The target is a GCN5-related N-acetyltransferase from Bacillota.

Target sequence: MKNSRYPTRQTAEAGVQEDCLYVAEWKGKIIGSIILRHKPETAYLPVKWTMDLDYEKVRVIYTFAVHPDYSGQGIGRQLLEFAIGIGRQTKMKALRLDADNLPAIRLYEKCGFQYIETVDLGLGEYNLPWFTLYEKIL

Starting nanobody sequence: QVQLQESGGGLVQAGGSLRLSCKASGITSSIDMMTWYRQAPGKERELVALIFKTGKTDTVDSVKGRFTISRDNVQNTVYLEMNNLKPEDTAVYYCNAKVPRNPAQYWGQGTQVTVSS

Predicted starting complex, target first:
């Protein structure tokens, strides 16, 4: 059983972040990470989201990863719920992200993100995977 | 509004095959993606397979090579071909339709698949 509660180092590492990188750490090991940025990928720009928002009022989840040895232990949900909290504390109107795999889609749906649409990143010459856009209004 | 009706479930012995169907009706031109979910007793509902309006598909690793999702655009029907079935595939299978920029998700009522050993 761990002696400390969530999360022992995450606040300190948030202060070092390039553009709001947050990490989850357990017993000195980084077990997950998430990046929140205002700047979207170019493919987000023509999308008709549920609200027409200035991206200064939006957080885009740019990179979201959980260490494979810790998958299925709720770490992804904890990171995503932390990101939702940051969005609310900073008075954002929405979180936006994309998903290119079924586990990510499942997680976002469980956290109350809604499906927006499927987009192509313009890399079709390499048969690149689909991705789906999700949004949570805050 | 979109309405979904699943069919094709049933009892089958391990190693057998089933083909599930999901017929969509209503404003079906609005559907961007259709998915199959399943829920086994005592477990959370999980995504199994998806197919986009473009025809691109994906399936979860646990059924890859055994399950194939396909679509008939004329009949507005999505199929889940399930081969080499295993007892752990036993679940209620649900069809789901996603409409762009619409917070409502459309669900069928589910069809039971039972795989006996």
């Amino acid at each position: 059983m761990k002696n400390s509660r969530y999360p022992t180092r995450q606040t300190a590492e948030a202060g070092v972040q390039e553009d709001c990188l947050y990490v989850a750490e357990w017993k000195g090991k980084i077990i997950g990470s998430i990046i929140l940025r205002h700047k979207p990928e170019t493919a987000y720009l023509p999308v008709k989201w549920t609200m027409d928002l200035d991206y200064e009022k939006v957080r885009v989840i740019y990179t979201f990863a959980v260490h494979p040895d810790y998958s299925g232990q709720g770490i992804g949900r904890q990171l995503l719920e932390f990101a939702i909290g940051i969005g609310r504390q900073t008075k954002m109107k929405a979180l936006r992200l994309d998903a290119d795999n079924l586990p990510a889609i499942r997680l976002y749906e469980k956290c109350g993100f809604q499906y927006i649409e499927t987009v192509d990143l313009g890399l079709g010459e390499y048969n690149l995977p689909w991705f789906t856009l999700y949004e949570k209004i805050l | 509004q979109v309405q979904l009706q699943e069919s094709g479930g049933g009892l089958v012995q391990a190693g057998g095959s089933l083909r599930l169907s999901c017929k969509a009706s209503g404003i079906t031109s609005s559907i961007d993606m259709m998915t199959w979910y399943r829920q086994a007793p005592g477990k959370e509902r999980e995504l199994v397979a998806l197919i986009f309006k473009t025809g691109k598909t994906d399936t979860v690793d646990s059924v890859k090579g055994r399950f194939t999702i396909s679509r008939d655009n004329v009949q507005n029907t999505v199929y889940l071909e399930m081969n080499n079935l295993k007892p752990e595939d036993t679940a209620v299978y649900y069809c789901n339709a996603k409409v762009p920029r619409n917070p409502a998700q459309y669900w069928g009522q589910g069809t039971q698949v039972t795989v006996s050993s």

Every structure and outcome here is a prediction, and none rests on a binding measurement.

## Position 101

What happens with tyrosine in place of Arg101, in the binder's CDR3 loop?

Result: The variant ranks about level with the starting design, which remains the current lead. Tyrosine trades arginine's salt bridge to target Glu117 for a hydrogen bond and extra packing. The backbone hydrogen bond to target Ile116 survives, which may explain the tolerance.

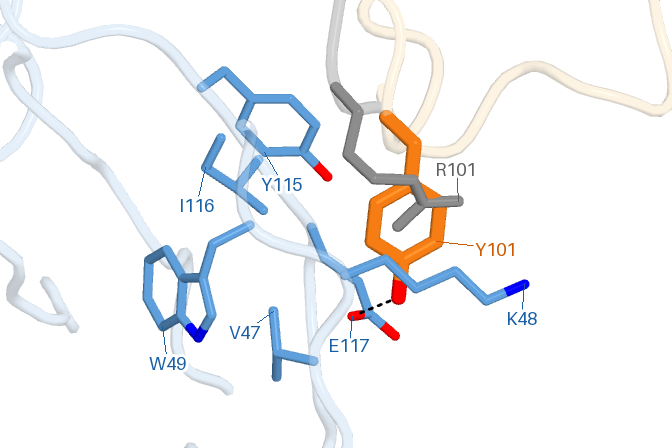
Tyrosine (orange) in place of Arg101 (gray), with target residues in blue, including Lys48, Ile116 and Glu117. Only one of the repeated predictions is pictured each time, with dashes for its possible hydrogen bonds; the discussion ignores those that don't recur across predictions.

## Positions 50 and 58

How does CDR2 take isoleucine in place of Leu50 and tryptophan in place of Asp58?

Result: The pair ranks far lower. Both original residues rest against target Leu102, and the variant cannot be placed reliably. Tryptophan's bulk or isoleucine's branching may fit poorly there.

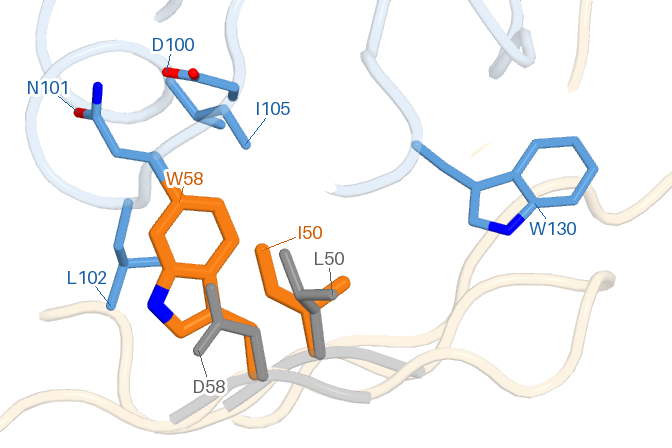
Tryptophan in place of Asp58 and isoleucine in place of Leu50, near target Leu102 and Trp130.

## Positions 52 and 98

What about methionine in place of Phe52 in CDR2, with arginine in place of Lys98 in CDR3?

Result: This variant ranks lower, and its binding geometry is uncertain. In the lead, Phe52 meets target Thr132, while Lys98 forms a salt bridge with target Glu109. Charge is conserved, so altered shape at either position could be responsible.

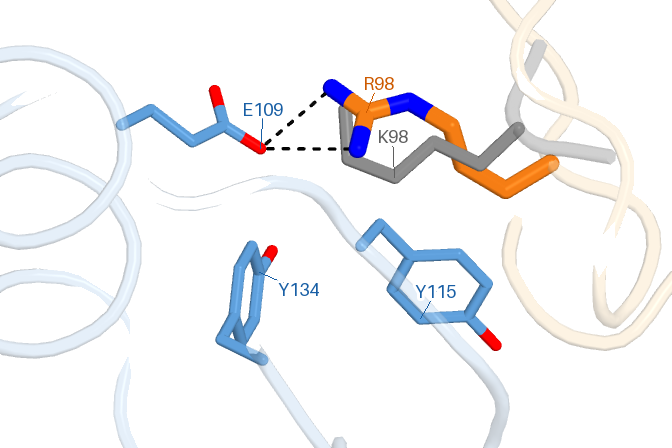
Arginine in place of Lys98, beside target Glu109, Tyr115 and Tyr134.

## Positions 56, 100 and 105

What follows from tyrosine in place of Lys56 in CDR2, plus threonine in place of Pro100 and isoleucine in place of Gln105 in CDR3?

Result: Together they rank lower. Originally, Lys56 grazes target Pro129, Pro100 lies against target Glu117, and Gln105 makes no lasting contact. Without a dependable model of the new complex, the cause stays open.

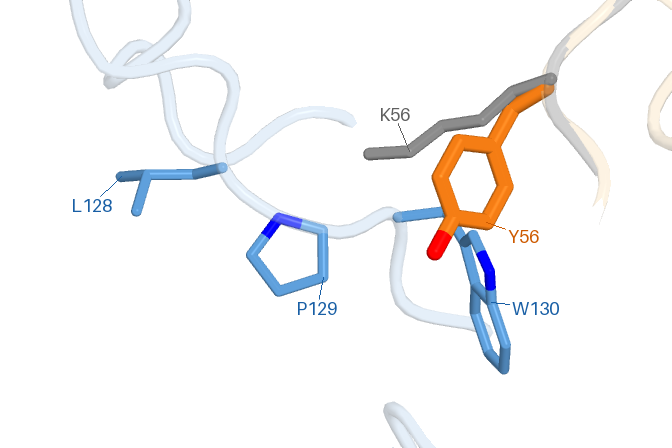
Tyrosine in place of Lys56, overlaid on the earlier pose near target Leu128, Pro129 and Trp130.

## Position 33

Does glycine in place of Met33, in CDR1, make a difference?

Result: The ranking hardly moves, and the lead keeps methionine. Packing against target Tyr115 and Thr132 disappears with the side chain. New CDR3 contacts with target Lys48, Thr50 and Tyr115 may compensate.

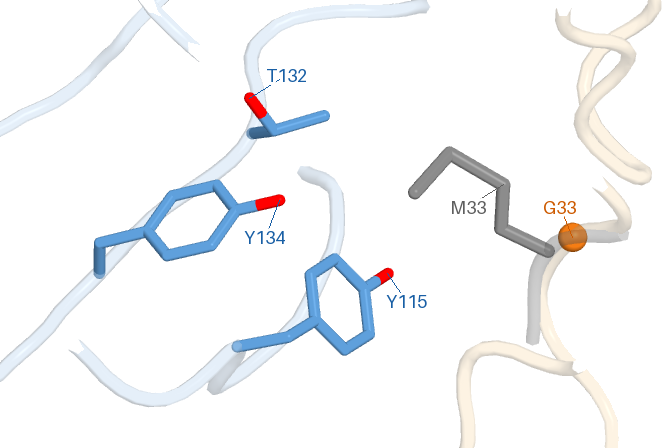
Glycine in place of Met33, near target Tyr115, Thr132 and Tyr134.

## Positions 33 and 59

And threonine in place of Met33, alongside valine in place of Thr59 in CDR2?

Result: The combination ranks lower and finds no trustworthy placement. Met33 has just proved dispensable, and Thr59 only brushes target Leu102, so lost contacts alone explain little.

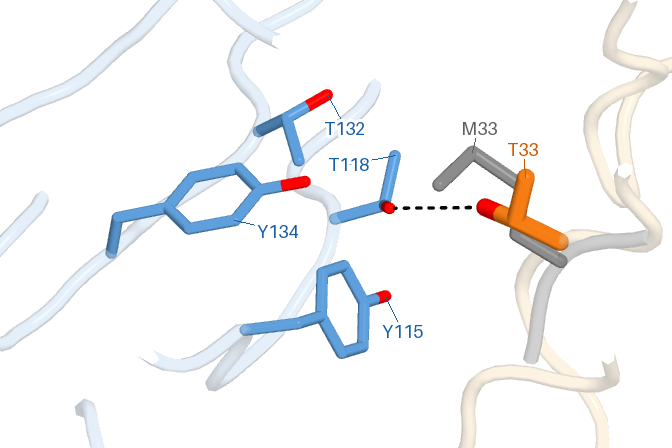
Threonine in place of Met33, near target Tyr115, Thr118 and Thr132.

## Position 56

How much changes with arginine in place of the binder's Lys56?

Result: This variant ranks far higher and becomes the current lead. Where lysine hardly reaches target Pro129, arginine lies against target Trp130. Its flat, charged guanidinium group suits an aromatic ring, a plausible source of the gain. Elsewhere, binder Arg101 adds contacts with target Lys48 and Ile116, while binder Val60 leaves target Leu102.

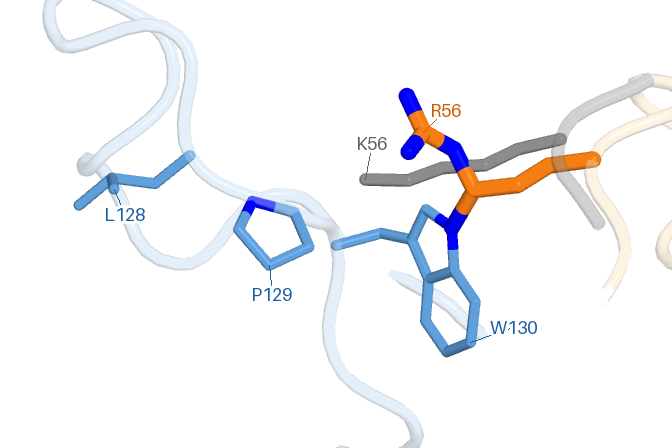
Arginine in place of Lys56, beside target Leu128, Pro129 and Trp130.

## Positions 52, 101 and 103

With Arg56 retained, how does the binder fare with arginine in place of Phe52, tyrosine in place of Arg101 and lysine in place of Pro103?

Result: It ranks far lower, with no reliable docking arrangement. The lead's Phe52 nestles among target Thr118, Trp130 and Thr132, where burying a charge could be costly. CDR3 also gives up Arg101, salt-bridged to target Glu117, and Pro103, which touches target Gln114, so no single substitution can be blamed.

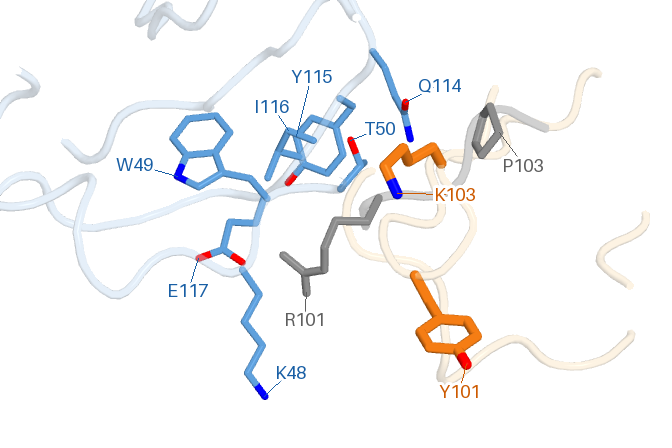
Tyrosine in place of Arg101 and lysine in place of Pro103, overlaid on the earlier pose near target Lys48, Gln114 and Glu117.

## Position 100

What does glutamine in place of Pro100 do in CDR3?

Result: The design ranks lower. Both residues merely skim target Ile116, but the binder shifts. Despite some new packing, its Glu44 loses a salt bridge to target Lys110, and its Phe52 leaves target Trp130. Proline's rigidity may help position the loop.

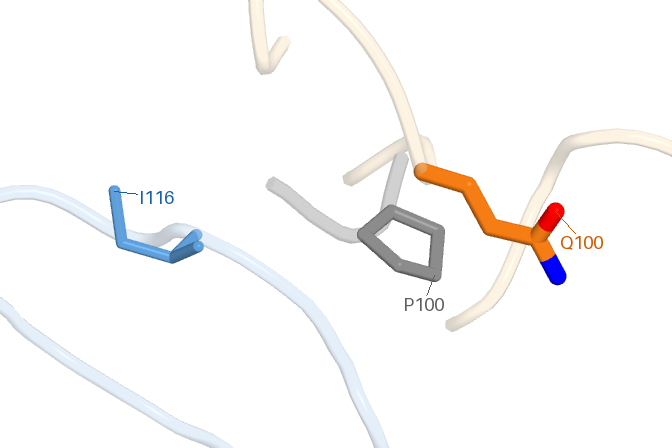
Glutamine in place of Pro100 near target Ile116, with the old binder overlaid on the new pose.

## Position 52

How does a larger ring, tryptophan in place of the binder's Phe52, compare?

Result: It ranks lower. Tryptophan gains a hydrogen bond to target Thr132 and reaches target Ile105, but loses phenylalanine's contact with target Trp130. Binder Glu44 again loses its salt bridge, suggesting that the extra bulk disturbs the wider fit.

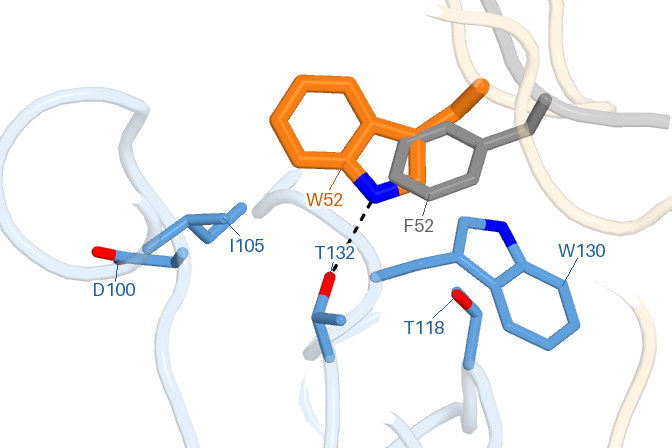
Tryptophan in place of Phe52, among target Ile105, Thr118, Trp130 and Thr132.

## Positions 32 and 102

What comes of serine in place of Asp32 in CDR1 and phenylalanine in place of Asn102 in CDR3?

Result: The variant ranks far lower, and its placement is unresolved. Asp32 hydrogen-bonds to target Tyr115, whereas Asn102 makes only glancing contact. Losing that bond is one possible cause, and accommodating the new ring is another.

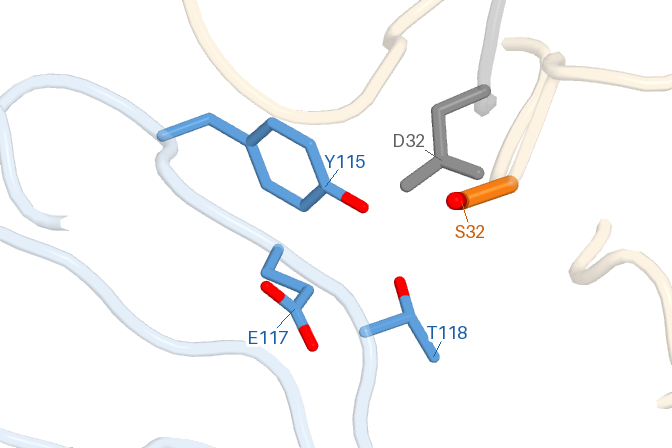
Serine in place of Asp32, near target Tyr115, Glu117 and Thr118.

## Positions 28, 52 and 58

What about isoleucine in place of Thr28 in CDR1, with leucine in place of Phe52 and glutamine in place of Asp58 in CDR2?

Result: The trio ranks higher, and all three enter the current lead. Leu52 keeps contact with target Thr118 and Trp130. Gln58, longer than aspartate and able to donate hydrogen bonds, adds bonds to the target backbone at Asp100 and Leu102. Position 28 has no steady contact before or after. The new bonds may explain the gain, but no substitution is tested alone.

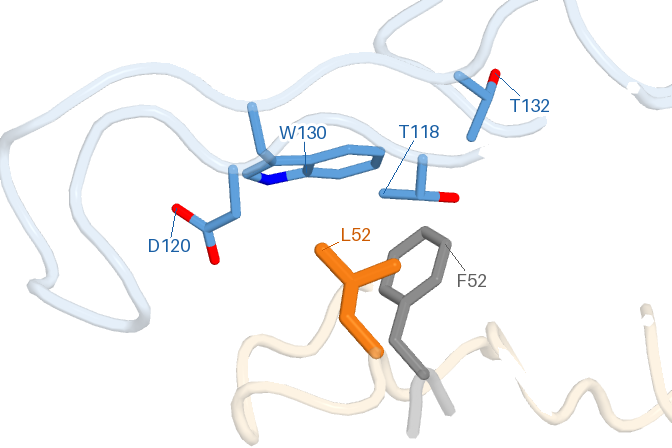
Leucine in place of Phe52, among target Thr118, Asp120, Trp130 and Thr132.

## Positions 50 and 104

Where do alanine in place of Leu50 in CDR2 and glutamate in place of Ala104 in CDR3 take the design?

Result: It ranks higher, becoming the current lead. Ala50 retains little of leucine's packing against target Leu102 and Trp130, while binder Met33 moves from target Tyr115 to Trp130. Neither residue at 104 engages the target steadily. These contacts do not clearly explain the improvement.

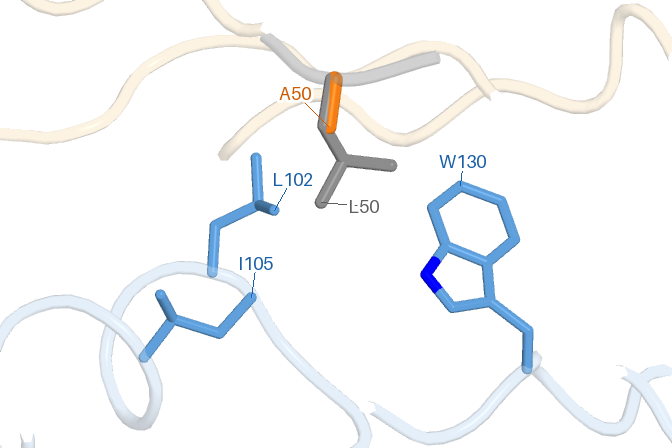
Alanine in place of Leu50, near target Leu102, Ile105 and Trp130.

## Positions 54 and 103

What is the effect of serine in place of Thr54 in CDR2 and arginine in place of Pro103 in CDR3?

Result: The rank is essentially unchanged, and the lead stands. Before and after, position 54 only grazes target Asp120 and position 103 target Gln114, probably too lightly to matter.

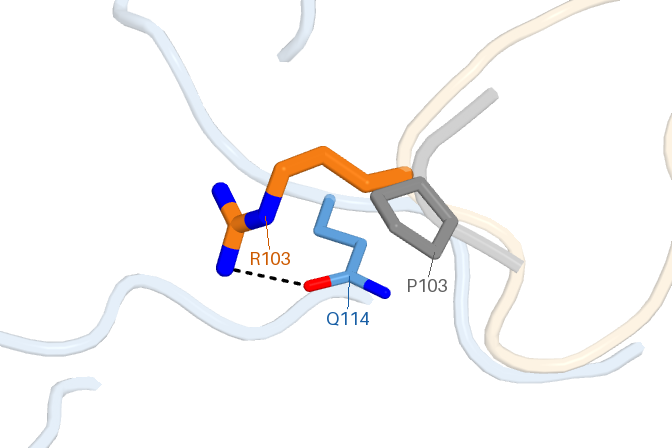
Arginine in place of Pro103, near target Gln114.

## Positions 52 and 100

How does the binder respond to tryptophan in place of Leu52 and tyrosine in place of Pro100?

Result: This pairing ranks far lower. Trp52 adds a hydrogen bond to target Thr118, and Tyr100 leans on target Glu117. However, binder Met33 loses target Trp130 and Thr132, and binder Arg56 loses packing against target Asp120. As before, bulk at 52 or removing proline may cost more than the new contacts return.

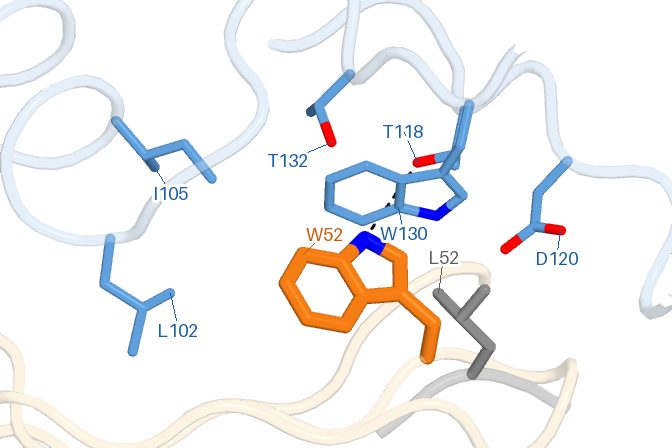
Tryptophan in place of Leu52, among target Thr118, Asp120, Trp130 and Thr132.

## What the predictions favor

The best design ranks far higher than the start and carries Ile28, Ala50, Leu52, Arg56, Gln58 and Glu104.

Final sequence: QVQLQESGGGLVQAGGSLRLSCKASGIISSIDMMTWYRQAPGKERELVAAILKTGRTQTVDSVKGRFTISRDNVQNTVYLEMNNLKPEDTAVYYCNAKVPRNPEQYWGQGTQVTVSS

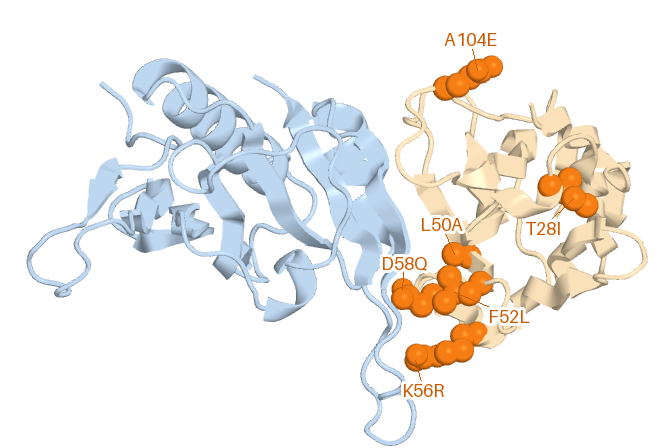
The final complex, with the target pale blue, the binder pale orange and the changed side chains as orange spheres.

The predictions favor a CDR2 gathered around target Trp130. Arginine at 56 has the clearest support, and in the final model it also forms a salt bridge with target Asp120. Leucine at 52, a hydrogen-bond donor at 58 and a small residue at 50 are favored too, though only tested alongside other substitutions.

Retained binder residues carry the rest of the modelled interface. Asp32 hydrogen-bonds to target Tyr115, Tyr37 and positively charged Lys98 engage target Glu109, and acidic Glu44 pairs with target Lys110. Hydrophobic Leu47 and Val60 cover target Leu102, while Arg101 bonds to target Ile116 through its backbone.

The predictions argue against tryptophan at binder position 52 and against replacing Pro100. With less certainty, they also disfavor a positive charge at 52, a bulky ring at 58 and the loss of Asp32.